Fitting a nanobody to a mixed greasy and charged strand surface on a DUF2283 protein

The target is a DUF2283 domain-containing protein from Methanobacteriaceae, and the sequence shown may be only one domain of it. The binder is a nanobody, a single antibody domain that reaches its target mainly through three loops, CDR1 to CDR3. Numbering is sequential along each chain as shown.

Target sequence: MTITNSIEWEYDINGDSMFINEMEPYEYKESIEITDDIILDLDVNNKVVALEILDVSEVFGIEKKYIEQYLESIEADIITTDKLISIKALFTFSLDDESVPKVLDETTENDMGLLIPKTHLTTPAYAK
Starting nanobody: EVQLVESGGGLVQPGGSLRLSCAASDYISDIFYMGWYRQAPGKGREFVAAITGYGRTFYADSVKGRFTISRDNSKNTVYLQMNSLRAEDTAVYYCAAVPLDVYGGDYWGQGTQVTVSS

Folding the sequences together gives this model.
């Protein structure tokens, strides 16, 4: 069964970082570093409630001053087995009226054997 | 191991239509993203169209209104209906897929040639 959460996002141009979080209130428990630049936040029930991206301009190849302006939508799926944790994310940017998809696909070891529900994160359609 | 096979390419007159298909060589239980890219001689590979596992579609501006991407979930097959073809659409068309699994990576087909010529 997949848990689907609506998310919102905020880009910090000074730190070149993006925080993407569930719109409903949650009680943070811990973070998992998928890569140096991609971090998942879990709530007290091991539900994925936030995604943090570092070095955003380098990750997407888009100048910092345009990231907040051009980002249209985010979709992400988090998948876990007893051995692996994977995130697949689609960031869609509007560049010169063209929708440009940027895919992140990263996997790390599930060293602690966390039981994380299969999760789909998505920006609401009207939040464009 | 998943391999993608494109088909449906060919020679067509300007204004004509072609339908490309992309099928996995092995069973894939779930797909995060499937898309079409193209590469003309001497140029880089460029994005054409994509569809997600939840059915959301994306198109390059150069093909909007002329091309339609669709998906047959029961076969993990993606289609690209290409209408009102122009000489500029001449390229090798590649299918790419990102499976919805923990193993990561993307898969690419070998390409199918589309030639639009009067």
């Amino acid at each position: 069964m997949t848990i689907t959460n609506s998310i919102e996002w905020e880009y910090d141009i000074n730190g070149d970082s993006m925080f993407i979080n569930e719109m409903e209130p949650y009680e943070y428990k811990e973070s998992i570093e998928i890569t140096d630049d991609i971090i998942l936040d879990l709530d007290v029930n091991n539900k994925v409630v936030a995604l943090e991206i570092l070095d955003v301009s380098e990750v997407f190849g888009i100048e910092k001053k345009y990231i907040e302006q051009y980002l249209e939508s985010i979709e992400a799926d988090i998948i876990t087995t007893d051995k692996l944790i994977s995130i697949k994310a689609l960031f869609t940017f509007s560049l010169d009226d063209e929708s440009v998809p940027k895919v992140l696909d990263e996997t790390t070891e599930n060293d602690m054997g966390l039981l994380i529900p299969k999760t789909h994160l998505t920006t609401p359609a009207y939040a464009k | 191991e998943v391999q993608l096979v494109e088909s449906g390419g060919g020679l067509v007159q300007p204004g004509g239509s072609l339908r490309l298909s992309c099928a996995a060589s092995d069973y894939i239980s779930d797909i995060f993203y499937m898309g079409w890219y193209r590469q003309a001689p001497g140029k880089g590979r460029e994005f054409v169209a994509a569809i997600t596992g939840y059915g959301r579609t994306f198109y390059a501006d150069s093909v909007k209104g002329r091309f339609t991407i669709s998906r047959d979930n029961s076969k993990n097959t993606v289609y690209l209906q290409m209408n009102s073809l122009r000489a500029e659409d001449t390229a090798v068309y590649y299918c790419a897929a990102v499976p919805l699994d923990v193993y990561g990576g993307d898969y690419w087909g070998q390409g199918t040639q589309v030639t639009v010529s009067s």

The chemical problem is a surface that wants two things at once. The site lies mostly on strands, where nonpolar target residues (I79, L84, A89, L90, P101, V103) sit among acids (E75, D77, D97, E98, D105) and lysines (K88, K118). A binder has to cover the greasy parts without burying charge next to like charge.

In the starting model, binder residues F32 and Y33 in CDR1 covered the region around target L90, while R56 in CDR2 formed a salt bridge with target E75. In CDR3, V102 packed among target I79, T80, T81, L84 and S86, and L100 lay against D77 and I79. All structures and outcomes here are computed, from predicted complexes judged at their interface, and none has been measured.

The first step was F32D, in CDR1. F32 packed against target D77, K88, A89 and L90. The replacement underperformed the baseline in silico by a wide margin, and F32 stayed. The model could not place D32 with confidence. A likely reason is that a small charged group cannot replace an aromatic ring over A89 and L90, and it brings negative charge toward D77.

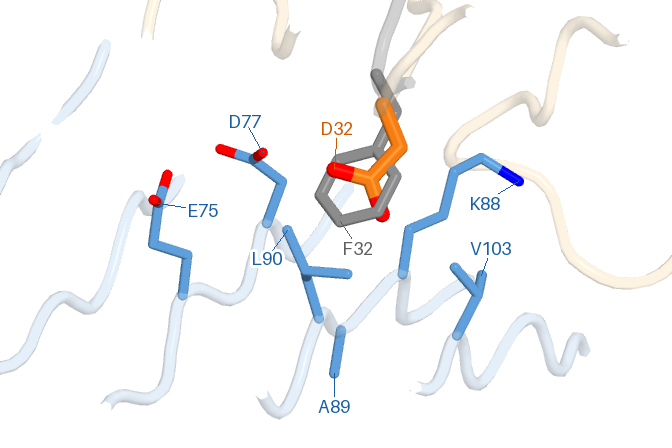
Close-up of F32D, with the old side chain in gray, the new one in orange, and target residues E75, D77, K88, A89, L90 and V103 in blue. These views use one predicted model apiece and draw its polar contacts as dashes; a bond that most other predictions lack is treated as absent in the text.

The next step joined F32E + L100N. F32 made the contacts just described, and L100, in CDR3, packed on target D77 and I79. Together the two replacements were computed to be strongly unfavorable, so the baseline did not change. Neither new side chain had a trustworthy position. Both swaps trade nonpolar surface for polar or charged groups, which probably hurt, but the pair cannot show how much each contributed.

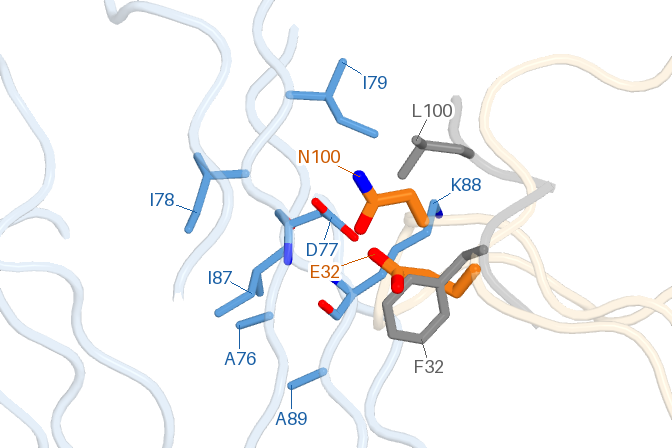
Close-up of F32E + L100N with target residues A76, D77, I78, I79, I87, K88 and A89.

G104K came next, in CDR3. G104 has no side chain and made only slight contact with target K88, D105 and T107. In silico, the lysine variant fell far short of the baseline and was dropped. No reliable pose emerged for K104. A long, positively charged chain beside K88 is a plausible cause, through both its bulk and its like charge.

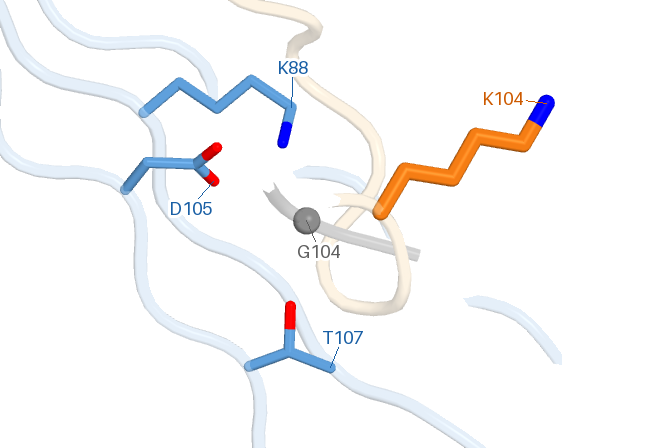
Close-up of G104K with target residues K88, D105 and T107.

Y59H tested the end of CDR2, where Y59 lightly touched target S99. The replacement performed about as well as the baseline, which was kept. H59 had no lasting contact with the target. Y59 had contributed little through its side chain, so there was probably little to lose.

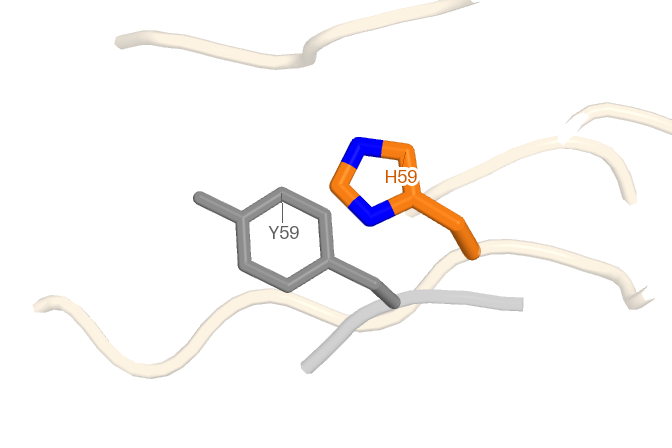
Close-up of Y59H, where no target residue is close enough to be drawn.

V98Y, near the start of CDR3, put a large aromatic residue in place of a small nonpolar one. V98 grazed target K88, V103 and D105. The change was computed to be highly unfavorable and was not carried forward. The position of Y98 could not be predicted confidently. Tyrosine is much larger than valine, and the likeliest explanation is that the space here does not suit it.

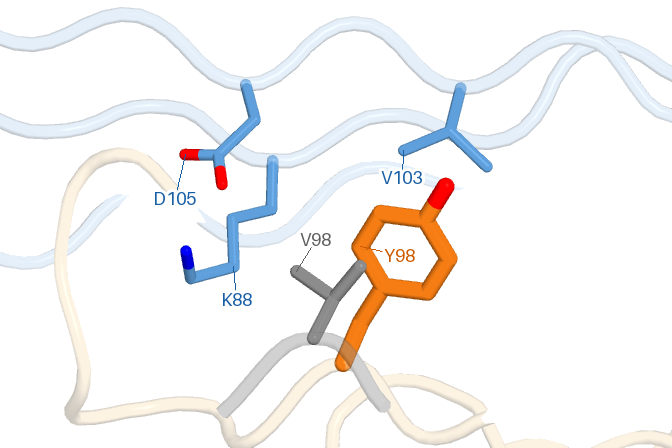
Close-up of V98Y with target residues K88, V103 and D105.

The following step paired T52N + R56Q, both in CDR2. T52 had light contact with target E75 and L90, while R56 held its salt bridge with E75. The pair underperformed severely in silico, and both original residues stayed. Neither N52 nor Q56 was placed with confidence. Neutral glutamine cannot form a salt bridge with E75, which may explain part of the loss, though the share due to T52N is unknown.

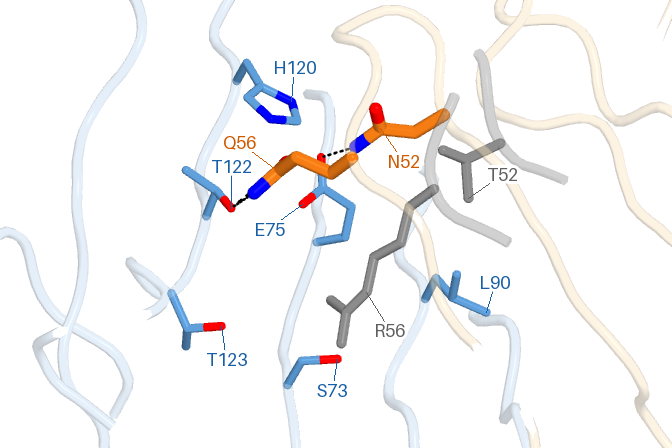
Close-up of T52N + R56Q with target residues S73, E75, L90, H120, T122 and T123.

T52S returned to the same CDR2 position, with T52 still lightly touching target E75 and L90. This replacement outperformed the baseline in silico and became the new one. S52 itself kept only a light contact with L90. The larger changes were nearby: R56 formed a salt bridge with target E72, and F58 packed on S99 and P101. Serine is slightly smaller than threonine, which may have let the neighboring residues settle differently, but the contacts only hint at this.

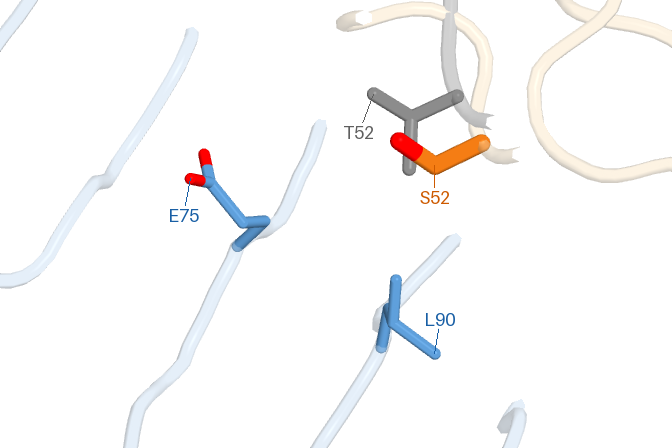
Close-up of T52S with target residues E75 and L90.

With S52 in the baseline, F32A tested CDR1 again. F32 still packed on target D77, K88, A89 and L90. Alanine was computed to be far less favorable, so phenylalanine remained. The model again gave no dependable pose. Alanine is nonpolar but small, which suggests that the site needs the broad surface of the ring and not merely an absence of charge.

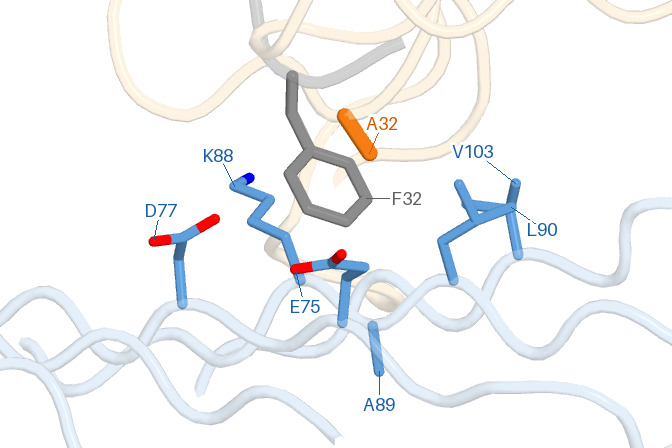
Close-up of F32A with target residues E75, D77, K88, A89, L90 and V103.

The next step combined F58L + L100D. F58, in CDR2, packed on target L90, T92, S99 and P101, and L100 packed on D77 and I79. The pair outperformed the baseline in silico, and both replacements were carried forward. L58 kept its packing on T92, S99 and P101. D100 still lay against D77 and I79, uncomfortably close to the like charge of D77, but it also formed a salt bridge with target K118. Elsewhere, F32 reached A76, S52 hydrogen-bonded to E75, and R56 paired with E75 instead of E72. Two binder acids also moved away from target acids, D61 from E98 and D106 from D105. The K118 salt bridge may outweigh the repulsion from D77, but the gain belongs to the pair and cannot be divided.

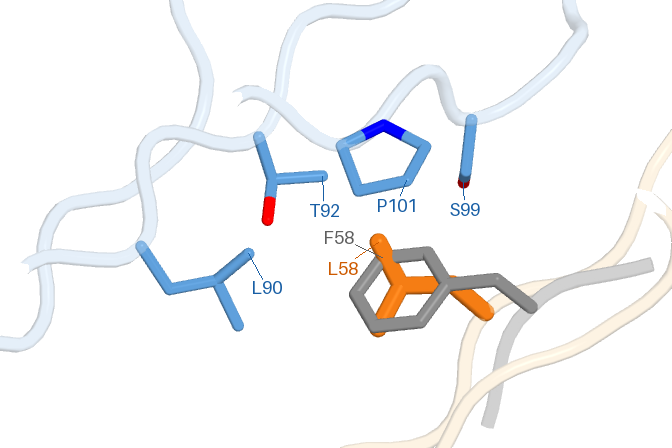
Close-up of F58L with target residues L90, T92, S99 and P101.

Y54M addressed the tip of CDR2. Y54 hydrogen-bonded to target D77 and packed on D77 and H120. Its replacement proved sharply unfavorable by computation, and tyrosine stayed. M54 had no confident placement. Methionine is nonpolar, with neither a hydroxyl nor an aromatic ring, so it probably could not replace the combination of hydrogen bond and packing.

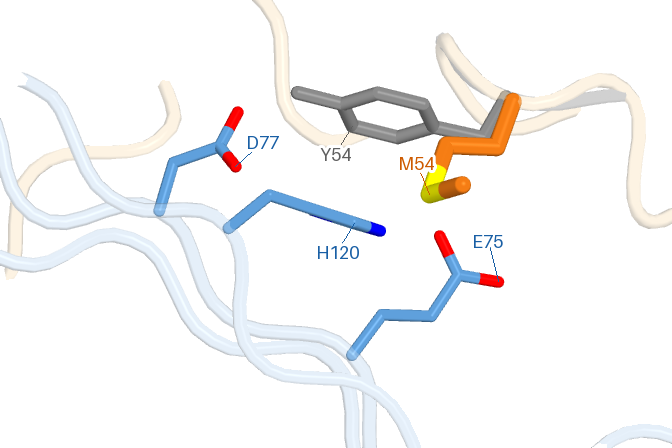
Close-up of Y54M with target residues E75, D77 and H120.

F32Y + Y59F then moved a hydroxyl onto one ring and off another. F32 packed on target A76, D77, K88, A89 and L90, while Y59 only brushed S99. The double replacement did far worse than the baseline in silico, and neither change was kept. The model settled on no reliable position for either residue. An added hydroxyl at position 32 may sit poorly in a contact that includes A76, A89 and L90, but Y59F was never tried alone, so the cause stays open.

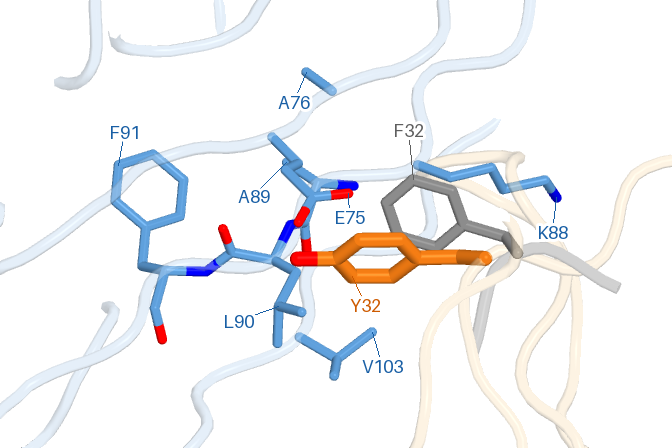
Close-up of F32Y with target residues E75, A76, K88, A89, L90, F91 and V103.

G104N put a modest polar side chain on the CDR3 glycine, which lightly touched target K88 and D105. The outcome was nearly level with the baseline, and glycine was retained. N104 touched only K88, and lightly. Around it, P99 gained a backbone hydrogen bond to K88 and Y103 packed on T81, but V102 lost its packing on T80 and T81 and its backbone hydrogen bond to T107. D106 also came close to the like-charged D105. Gains and losses may simply have offset each other.

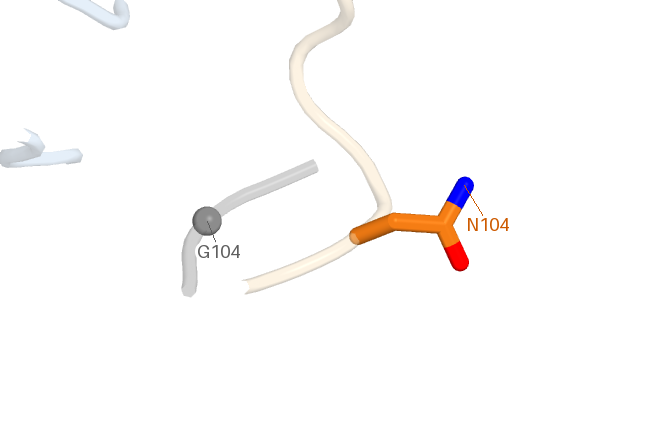
Close-up of G104N, where no target residue is close enough to be drawn.

V98Y was tried again, now against the improved baseline. V98 still made slight contact with target K88, V103 and D105. Tyrosine once more underperformed in silico by a large margin, and valine stayed. This time Y98 did pack on V103, but D100 lost its packing on I79. The larger ring probably found a contact of its own at the expense of the rest of the loop.

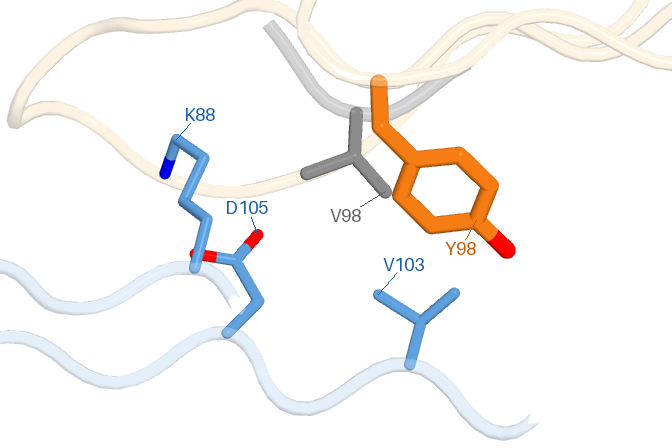
Close-up of V98Y on the later baseline, with target residues K88, V103 and D105.

Y33W enlarged an aromatic residue in CDR1. Y33 packed on target L90, P101 and V103. The replacement was computed to be unfavorable, plainly though not drastically, and the baseline held. W33 kept L90 and P101 but lost V103. Tryptophan's larger ring system may fit this spot less well than tyrosine.

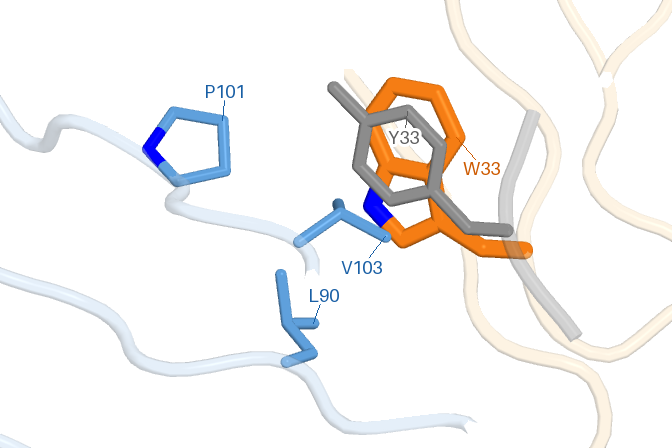
Close-up of Y33W with target residues L90, P101 and V103.

D100Q removed the charge from CDR3 position 100. D100 sat near like-charged target D77, packed on D77 and I79, and formed a salt bridge with K118. Glutamine underperformed clearly in silico, so aspartate stayed. Q100 hydrogen-bonded to D77 but lost the K118 salt bridge and the packing on I79. Other contacts shifted too: V98 packed on K88 and P99 gained a backbone hydrogen bond to it, while S52 lost its hydrogen bond to E75 and D106 drew close to D105. The simplest inference is that relief from D77 did not make up for losing the charge pairing with K118.

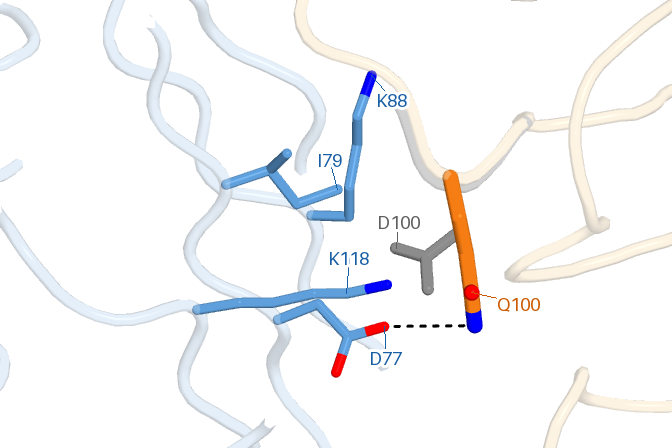
Close-up of D100Q with target residues D77, I79, K88 and K118.

D106E lengthened an acidic side chain late in CDR3. D106 had no steady contact with the target. The replacement was computed to be favorable, and E106 joined the baseline. It made no steady target contact either, and the charge was unchanged, so the contacts do not explain the gain.

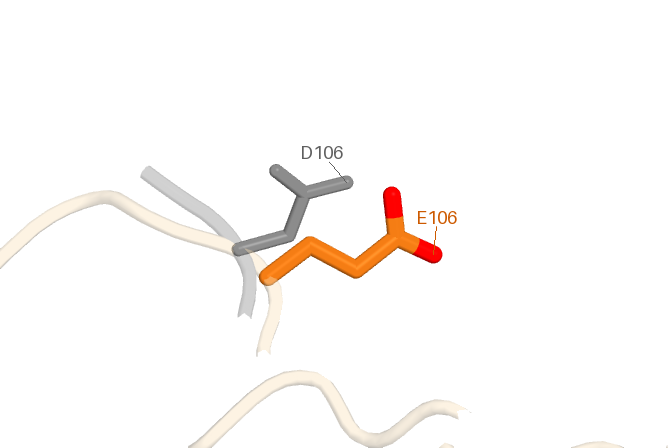
Close-up of D106E, where no target residue is close enough to be drawn.

D30R reversed a charge in CDR1, where D30 had no steady target contact in the current baseline. The result was about even, and D30 was kept. R30 came close to target K118, which has the same charge. That should be mildly unwelcome, yet any penalty was too small to separate the two designs.

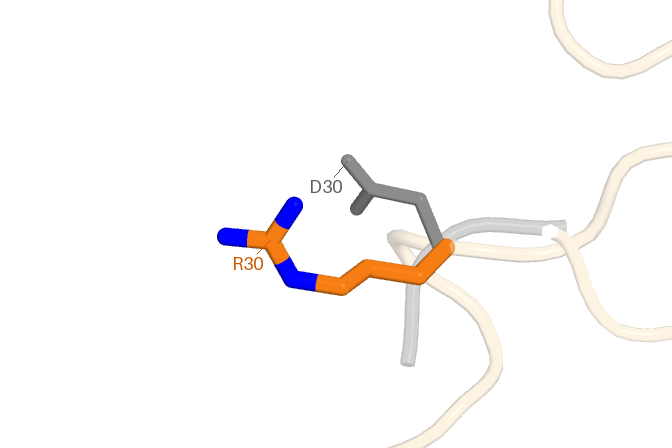
Close-up of D30R, where no target residue is close enough to be drawn.

The best design overall was therefore the one carrying T52S, F58L, L100D and D106E. It outperformed the starting nanobody by a wide margin in silico, with a confidently predicted interface, though whether it binds in reality is unknown.

Final nanobody: EVQLVESGGGLVQPGGSLRLSCAASDYISDIFYMGWYRQAPGKGREFVAAISGYGRTLYADSVKGRFTISRDNSKNTVYLQMNSLRAEDTAVYYCAAVPDDVYGGEYWGQGTQVTVSS

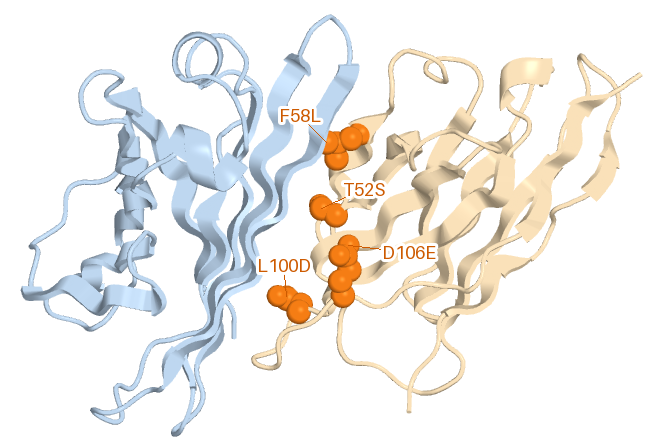
The whole final complex, with the target in pale blue, the binder in pale orange, and the side chains that differ from the start shown as orange spheres.

For this target, the predictions favor a binder with a nonpolar core and a few well-placed charges. Position 32 wants phenylalanine, which covers A76, A89 and L90 between D77 and K88. Aspartate and alanine each failed there alone, and glutamate and tyrosine failed in combinations. Position 33 favors tyrosine over tryptophan against L90, P101 and V103. Position 54 also favors tyrosine, which both packs and hydrogen-bonds at D77 and H120. V102, never varied, fills the nonpolar patch around I79 and L84.

Among the charged positions, 100 favors aspartate over glutamine, consistent with a salt bridge to K118, although its advantage over leucine was seen only together with F58L. R56 pairs with E75 and is best kept, with the caution that its loss was tested only alongside T52N. Serine suits position 52, and leucine is acceptable at 58 in the company of D100.

The things to avoid are bulk at position 98, where tyrosine failed twice, and a long positive chain at 104, where glycine served well and asparagine made little difference. Positions 30 and 59 tolerated the single changes tried, so they offer some freedom. The benefit of glutamate at 106 is worth keeping, but its cause remains unexplained.